# Shaping a minibinder for an Aerococcaceae sensory transduction regulator

How does a small protein grip a surface that is partly oily and partly charged? This site on a sensory transduction regulator from Aerococcaceae mixes valines and tyrosines with lysines, arginines and glutamates, spread over helices, a strand and loops. A binder has to cover nonpolar surface while compensating polar groups for the water they lose.

Target sequence: MSQFKEKFEQLLNEKKLPAKYQEIQKGNHLYRFQFRVSKERVLIVELIIQETDEANFDAQIIYRHVHMLSDYSRQQRALELINELNGARTGYYSLYLAGDGEIYLRNLMRSTQDPLPLYETLVVGSSIARGLQSTFIEELGVSAPIK

Starting minibinder, 85 residues: MEEEFREIFRAVKKDPQLRDVFFQALAYFGAHMGDDDNDEEFKELFKRMREVLRKNPKHPGIDLSNKFFVDLLSNFGFYVHDFLQ

All structures and outcomes here come from computational predictions of the binding interface, not from measurements. Each mutant is made from the best design so far, called the template, and compared with it. Changes always refer to binder residues.

## The contact faces of helices 2 and 4

What does R19S/D20Y/G30W/S74Q do across helices 2 and 4? It is predicted to be very harmful. In the template, binder R19 and D20 form salt bridges with target E120 and K15, binder G30 shares a backbone hydrogen bond with target R36, and binder S74 grazes target R130. The mutant cannot be placed reliably. Lost charges and a bulky tryptophan are both plausible causes, but their effects cannot be separated here.

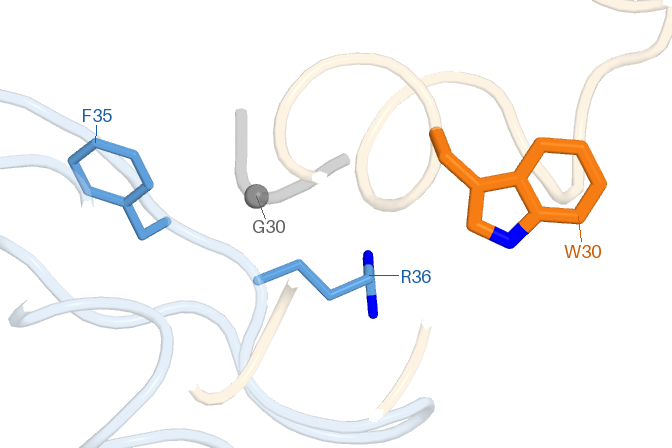
G30W laid onto the template's pose, with the old residue in gray, the new one in orange, and target F35 and R36 in blue. The close-ups each come from a single predicted structure, whose polar contacts are dashed; the text follows the consensus of the predictions, so the two can differ.

How does F23D fare in helix 2? Predicted affinity is far lower. The phenylalanine lies against target E120, V123 and V124 while its backbone hydrogen-bonds to target Y119. With aspartate, no dependable complex emerges, probably because a short, negative side chain suits neither the valines nor the glutamate.

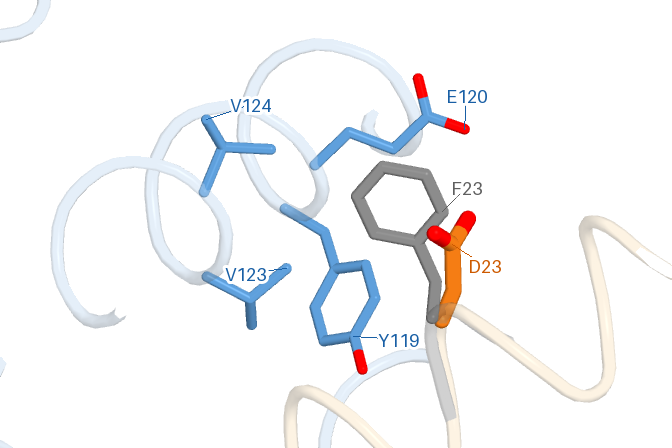
F23D with target Y119, E120, V123 and V124.

What about L84H, at the end of helix 4? The modelled interaction gets much weaker. Both side chains rest on target Y92, so the contacts alone do not explain this. Histidine may be too polar for the spot.

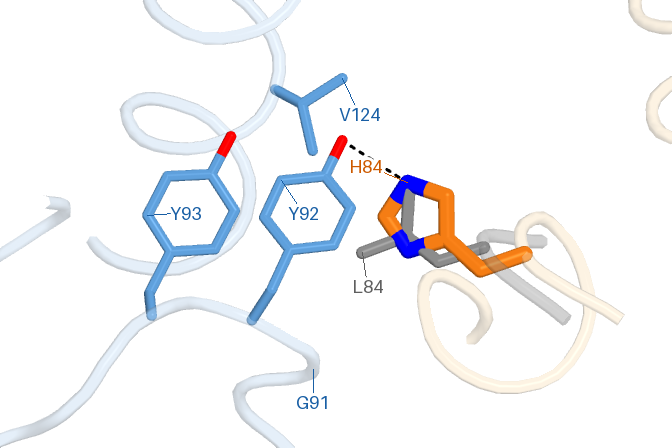
L84H with target G91, Y92, Y93 and V124.

What follows from F29M in helix 2? It is predicted to strengthen binding, and this mutant becomes the template. Methionine keeps the phenylalanine's contact with target R130, and its flexible chain may fit the arginine's hydrocarbon stem better than a rigid ring does.

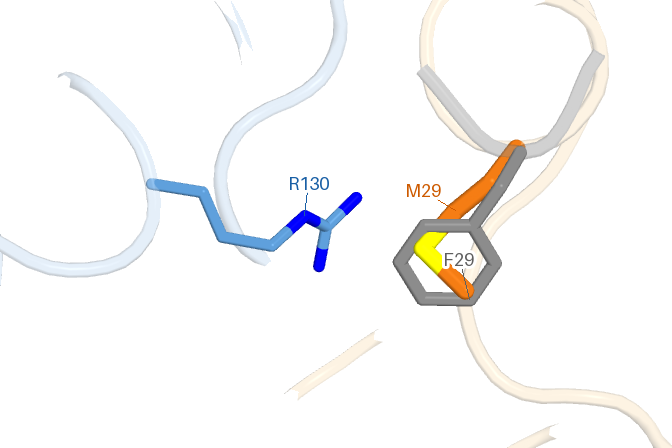
F29M with target R130.

Does removing a methyl group from helix 2 with A27G matter? It is predicted to be harmless, and the template stays. Alanine sits against target V123, whereas glycine only brushes target L17, F35 and V123. The backbone of binder Q24 gains a hydrogen bond to target Y119 while binder H32 loses target P18, shifts that may offset each other.

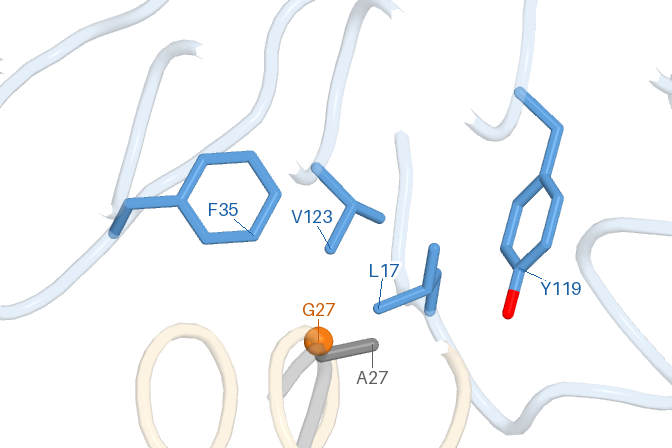
A27G with target L17, F35, Y119 and V123.

How does helix 2 take M29W? The change is predicted to weaken binding greatly. Tryptophan still meets target R130, but binder H81 loses its contacts with target A88 and R89. The larger ring may disturb how the binder sits, with effects reaching helix 4.

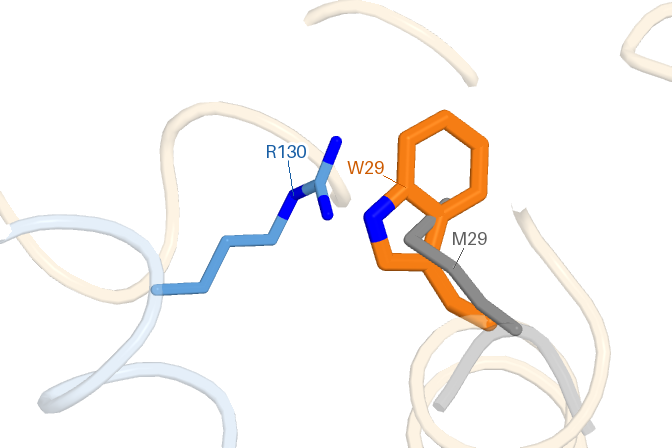
M29W with target R130.

## The contact helices and an adjoining loop

What happens with Q24H/A27G/G34Y/H81N, spanning helix 2, the following loop and helix 4? Predicted affinity is higher, and all four changes enter the template. Binder H24 keeps the glutamine's contact with target K15 and adds a hydrogen bond from its backbone to target Y119. Binder G27 loosens the contact with target V123, and binder Y34 just reaches target R36 from a position that had no lasting partner.

Where binder H81 leaned on target A88 and R89, asparagine hydrogen-bonds to the backbone of target A88 and G91, a natural role for a small amide. Binder Y28 and E41 also settle against target K16, while binder M29 leaves target R130. No single change can take the credit.

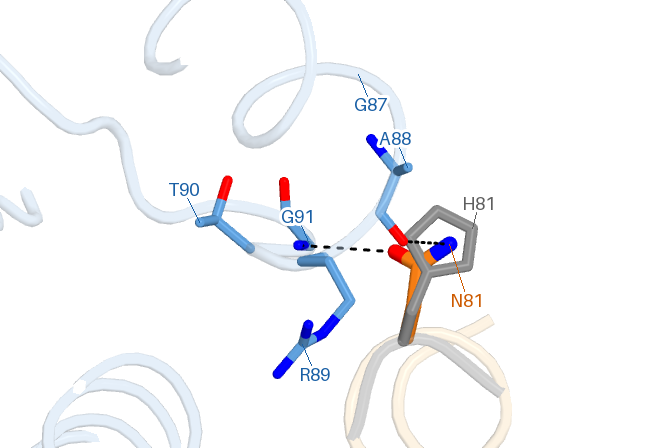
H81N with the target stretch from G87 to G91.

What does M33V do at the end of helix 2? It is predicted to be helpful and is carried forward. Methionine touches target R36 and V42, whereas valine has no persistent partner. However, binder M29 regains target R130, and binder Y34 spreads onto target S38 and K39. The shorter side chain may give its neighbours room to settle.

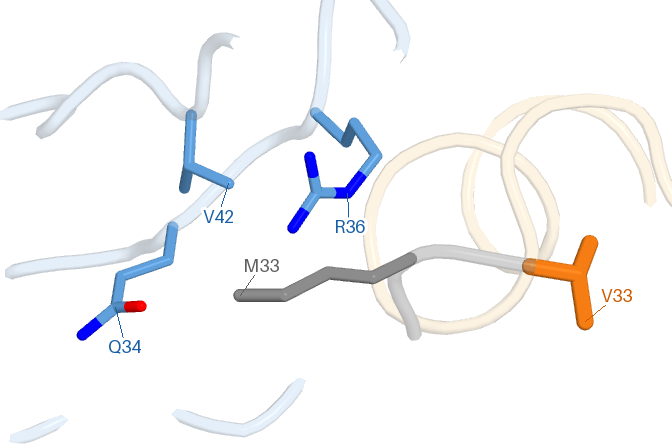
M33V with target Q34, R36 and V42.

## Along helix 2 and its neighbours

How does M29Q compare with the template? The modelled interaction gets far weaker. Methionine lies along target R130, but the glutamine mutant has no trustworthy bound arrangement. Since the two side chains are similar in size, nonpolar character probably matters here.

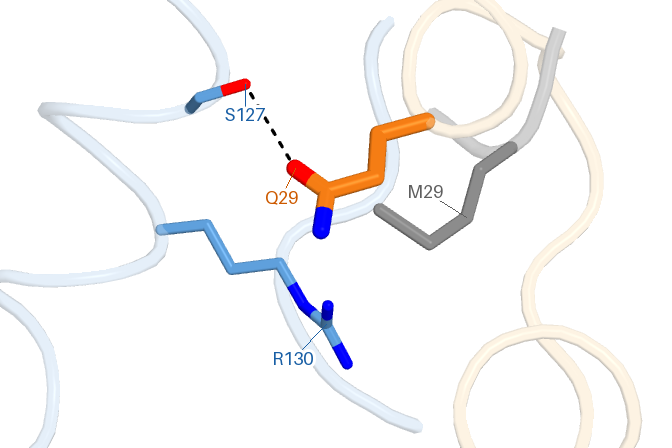
M29Q with target S127 and R130.

What is the effect of R19L, early in helix 2? It is predicted to be very harmful. Leucine cannot replace the arginine's salt bridge with target E120, and the binder's placement becomes uncertain. This suggests that the charge pair matters, consistent with the earlier mutant containing R19S.

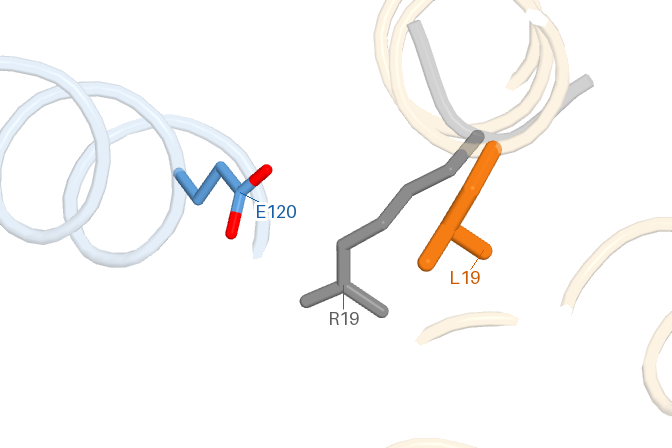
R19L laid onto the template's pose, with target E120.

What comes of F23Y/Y28E/H32Y/V80D in helices 2 and 4? Predicted affinity is much lower, with no reliable complex. In the template, binder F23 and V80 together cover target V123, V124 and I128, binder Y28 rests on target K16, and binder H32 hydrogen-bonds to that lysine's backbone. Bringing a hydroxyl and a charge to the oily patch may be costly, although any of the changes could contribute.

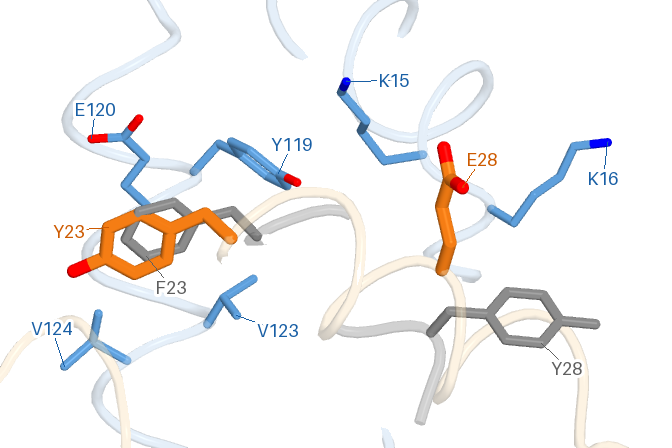
F23Y and Y28E laid onto the template's pose, with target K15, K16, Y119, E120, V123 and V124.

How does F23L/L26P/M29R/N81G fare in the same helices? It is predicted to weaken binding severely, leaving the binder without a clear position. In the template, binder F23 and L26 share target V123, binder M29 meets target R130, and binder N81 bonds to the target backbone. Proline could distort helix 2, arginine could repel target R130, and glycine has no side-chain amide, but the blame cannot be divided.

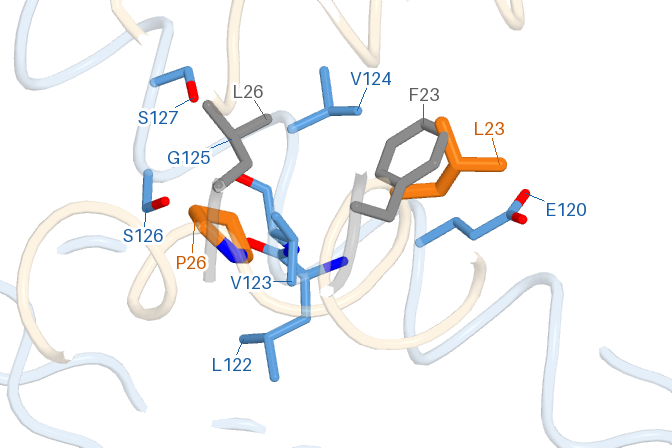
F23L and L26P laid onto the template's pose, with target residues including E120, V123, V124 and S127.

What does M29F/G30A/E41Y/F78D do across helices 2, 3 and 4? Predicted affinity is about the same, so the template stays. Binder F29 still touches target R130, and binder A30 keeps the backbone bond with target R36 while reaching target F35. Binder Y41 trades a salt bridge with target K16 for packing. Conversely, binder D78 trades packing against target R89 and G131 for a salt bridge with that arginine. Binder L26 also loses target S127. Gains and losses may cancel.

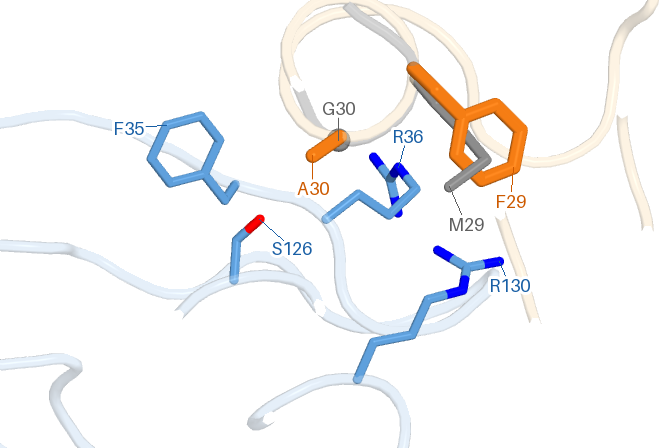
G30A and M29F with target F35, R36, S126 and R130.

And F23A/H32N/Y34W/F76W, in helix 2, its loop and helix 4? The modelled interaction gets much weaker, and no convincing complex forms. Alongside the contacts of binder F23 and H32, the template has binder Y34 spanning target R36 to K39 and R130, and binder F76 covering target V124 and S127. Alanine could leave a gap and the tryptophans could crowd their sites, though neither cause is isolated.

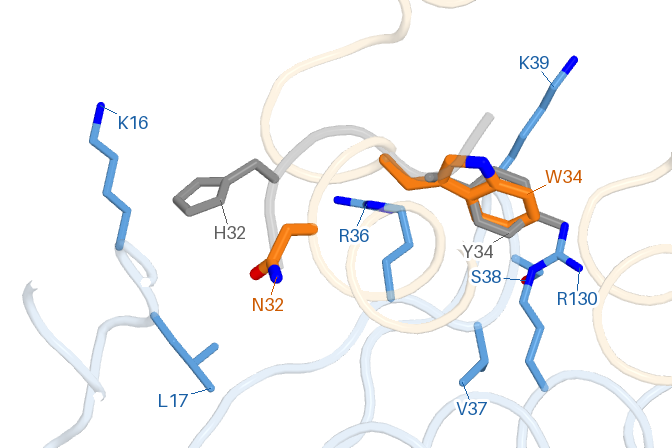
Y34W and H32N with target K16, L17, R36 to K39, and R130.

## Helix 1 and the loop before helix 4

Does the loop change S65N make a difference? It is predicted to be harmless, and is not kept. Neither residue holds a contact with the target. Binder Y34 gains a hydrogen bond to the backbone of target K39, while binder M29 and Y34 stop packing against target R130.

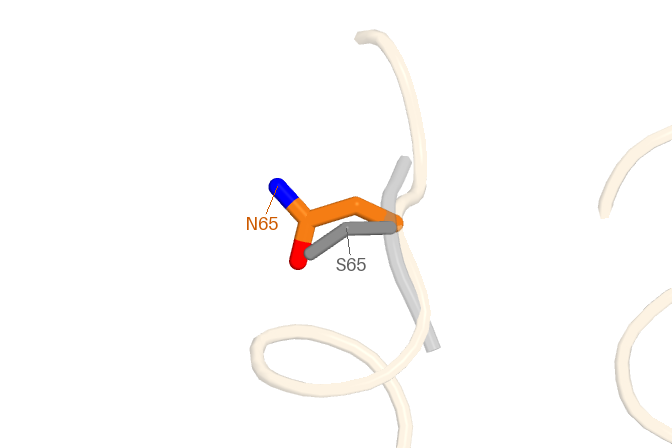
S65N, with no target residue near enough to draw.

What about R6K in helix 1? Predicted affinity is essentially unchanged, and the template stands. The positive charge is preserved, and neither side chain engages the target. Binder Y34 loses packing with target S38 and R130 at no evident cost.

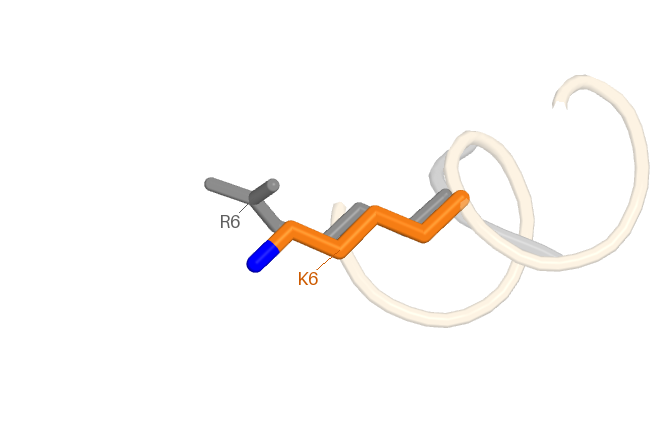
A close-up of R6K in the binder.

How does I8V, also in helix 1, fare? The modelled interaction stays about as strong, and the template is retained. Neither residue makes lasting contact with the target, and the binder appears to tolerate the slightly smaller side chain.

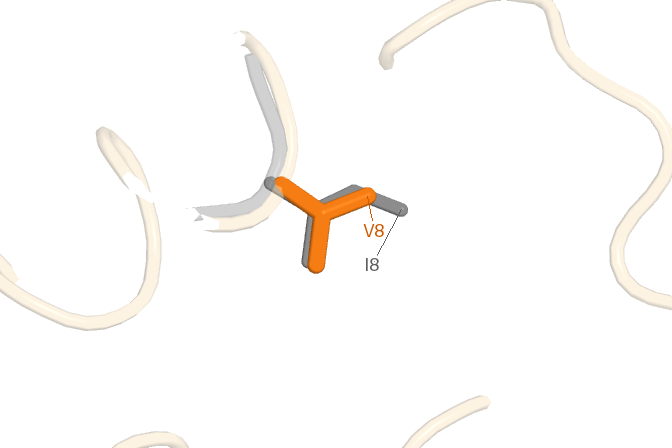
A close-up of I8V in the binder.

## The whole interface

The best design carries Q24H/A27G/F29M/M33V/G34Y/H81N. Its predicted affinity is far higher than that of the starting design, and its interface is modelled with confidence.

Final sequence: MEEEFREIFRAVKKDPQLRDVFFHALGYMGAHVYDDDNDEEFKELFKRMREVLRKNPKHPGIDLSNKFFVDLLSNFGFYVNDFLQ

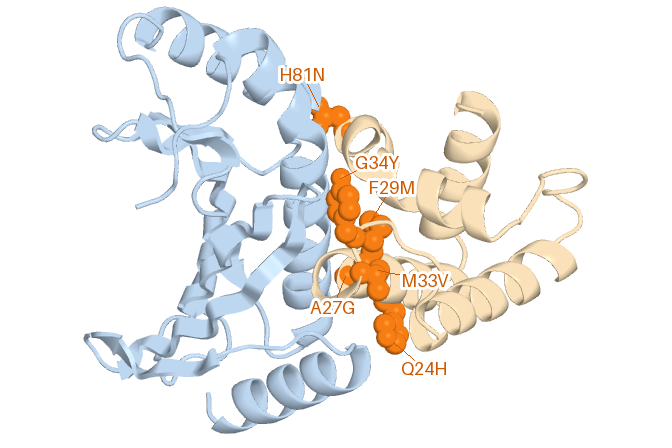
The final complex, with the target in pale blue, the binder in pale orange, and side chains that differ from the start as orange spheres.

The predictions favor nonpolar cover for target V123, V124 and I128, supplied by binder F23, L26, F76 and V80. Of these, only F23 is tested alone. Single changes also support a positive residue at binder position 19 opposite target E120, leucine at 84 against target Y92, flexible, nonpolar methionine at 29 against target R130, and compact valine at 33.

With less direct evidence, the predictions favor binder Y34 along the target strand, binder N81 bonding to the target backbone, and a small residue at binder position 30 beside target R36. Binder D20 and E41 add salt bridges to target K15 and K16, though E41 can be replaced in one combination without predicted loss.

The changes to avoid, according to the predictions, are those that put charge on the valine patch, remove the charge at binder position 19, place histidine at 84, or make 29 polar or as bulky as tryptophan.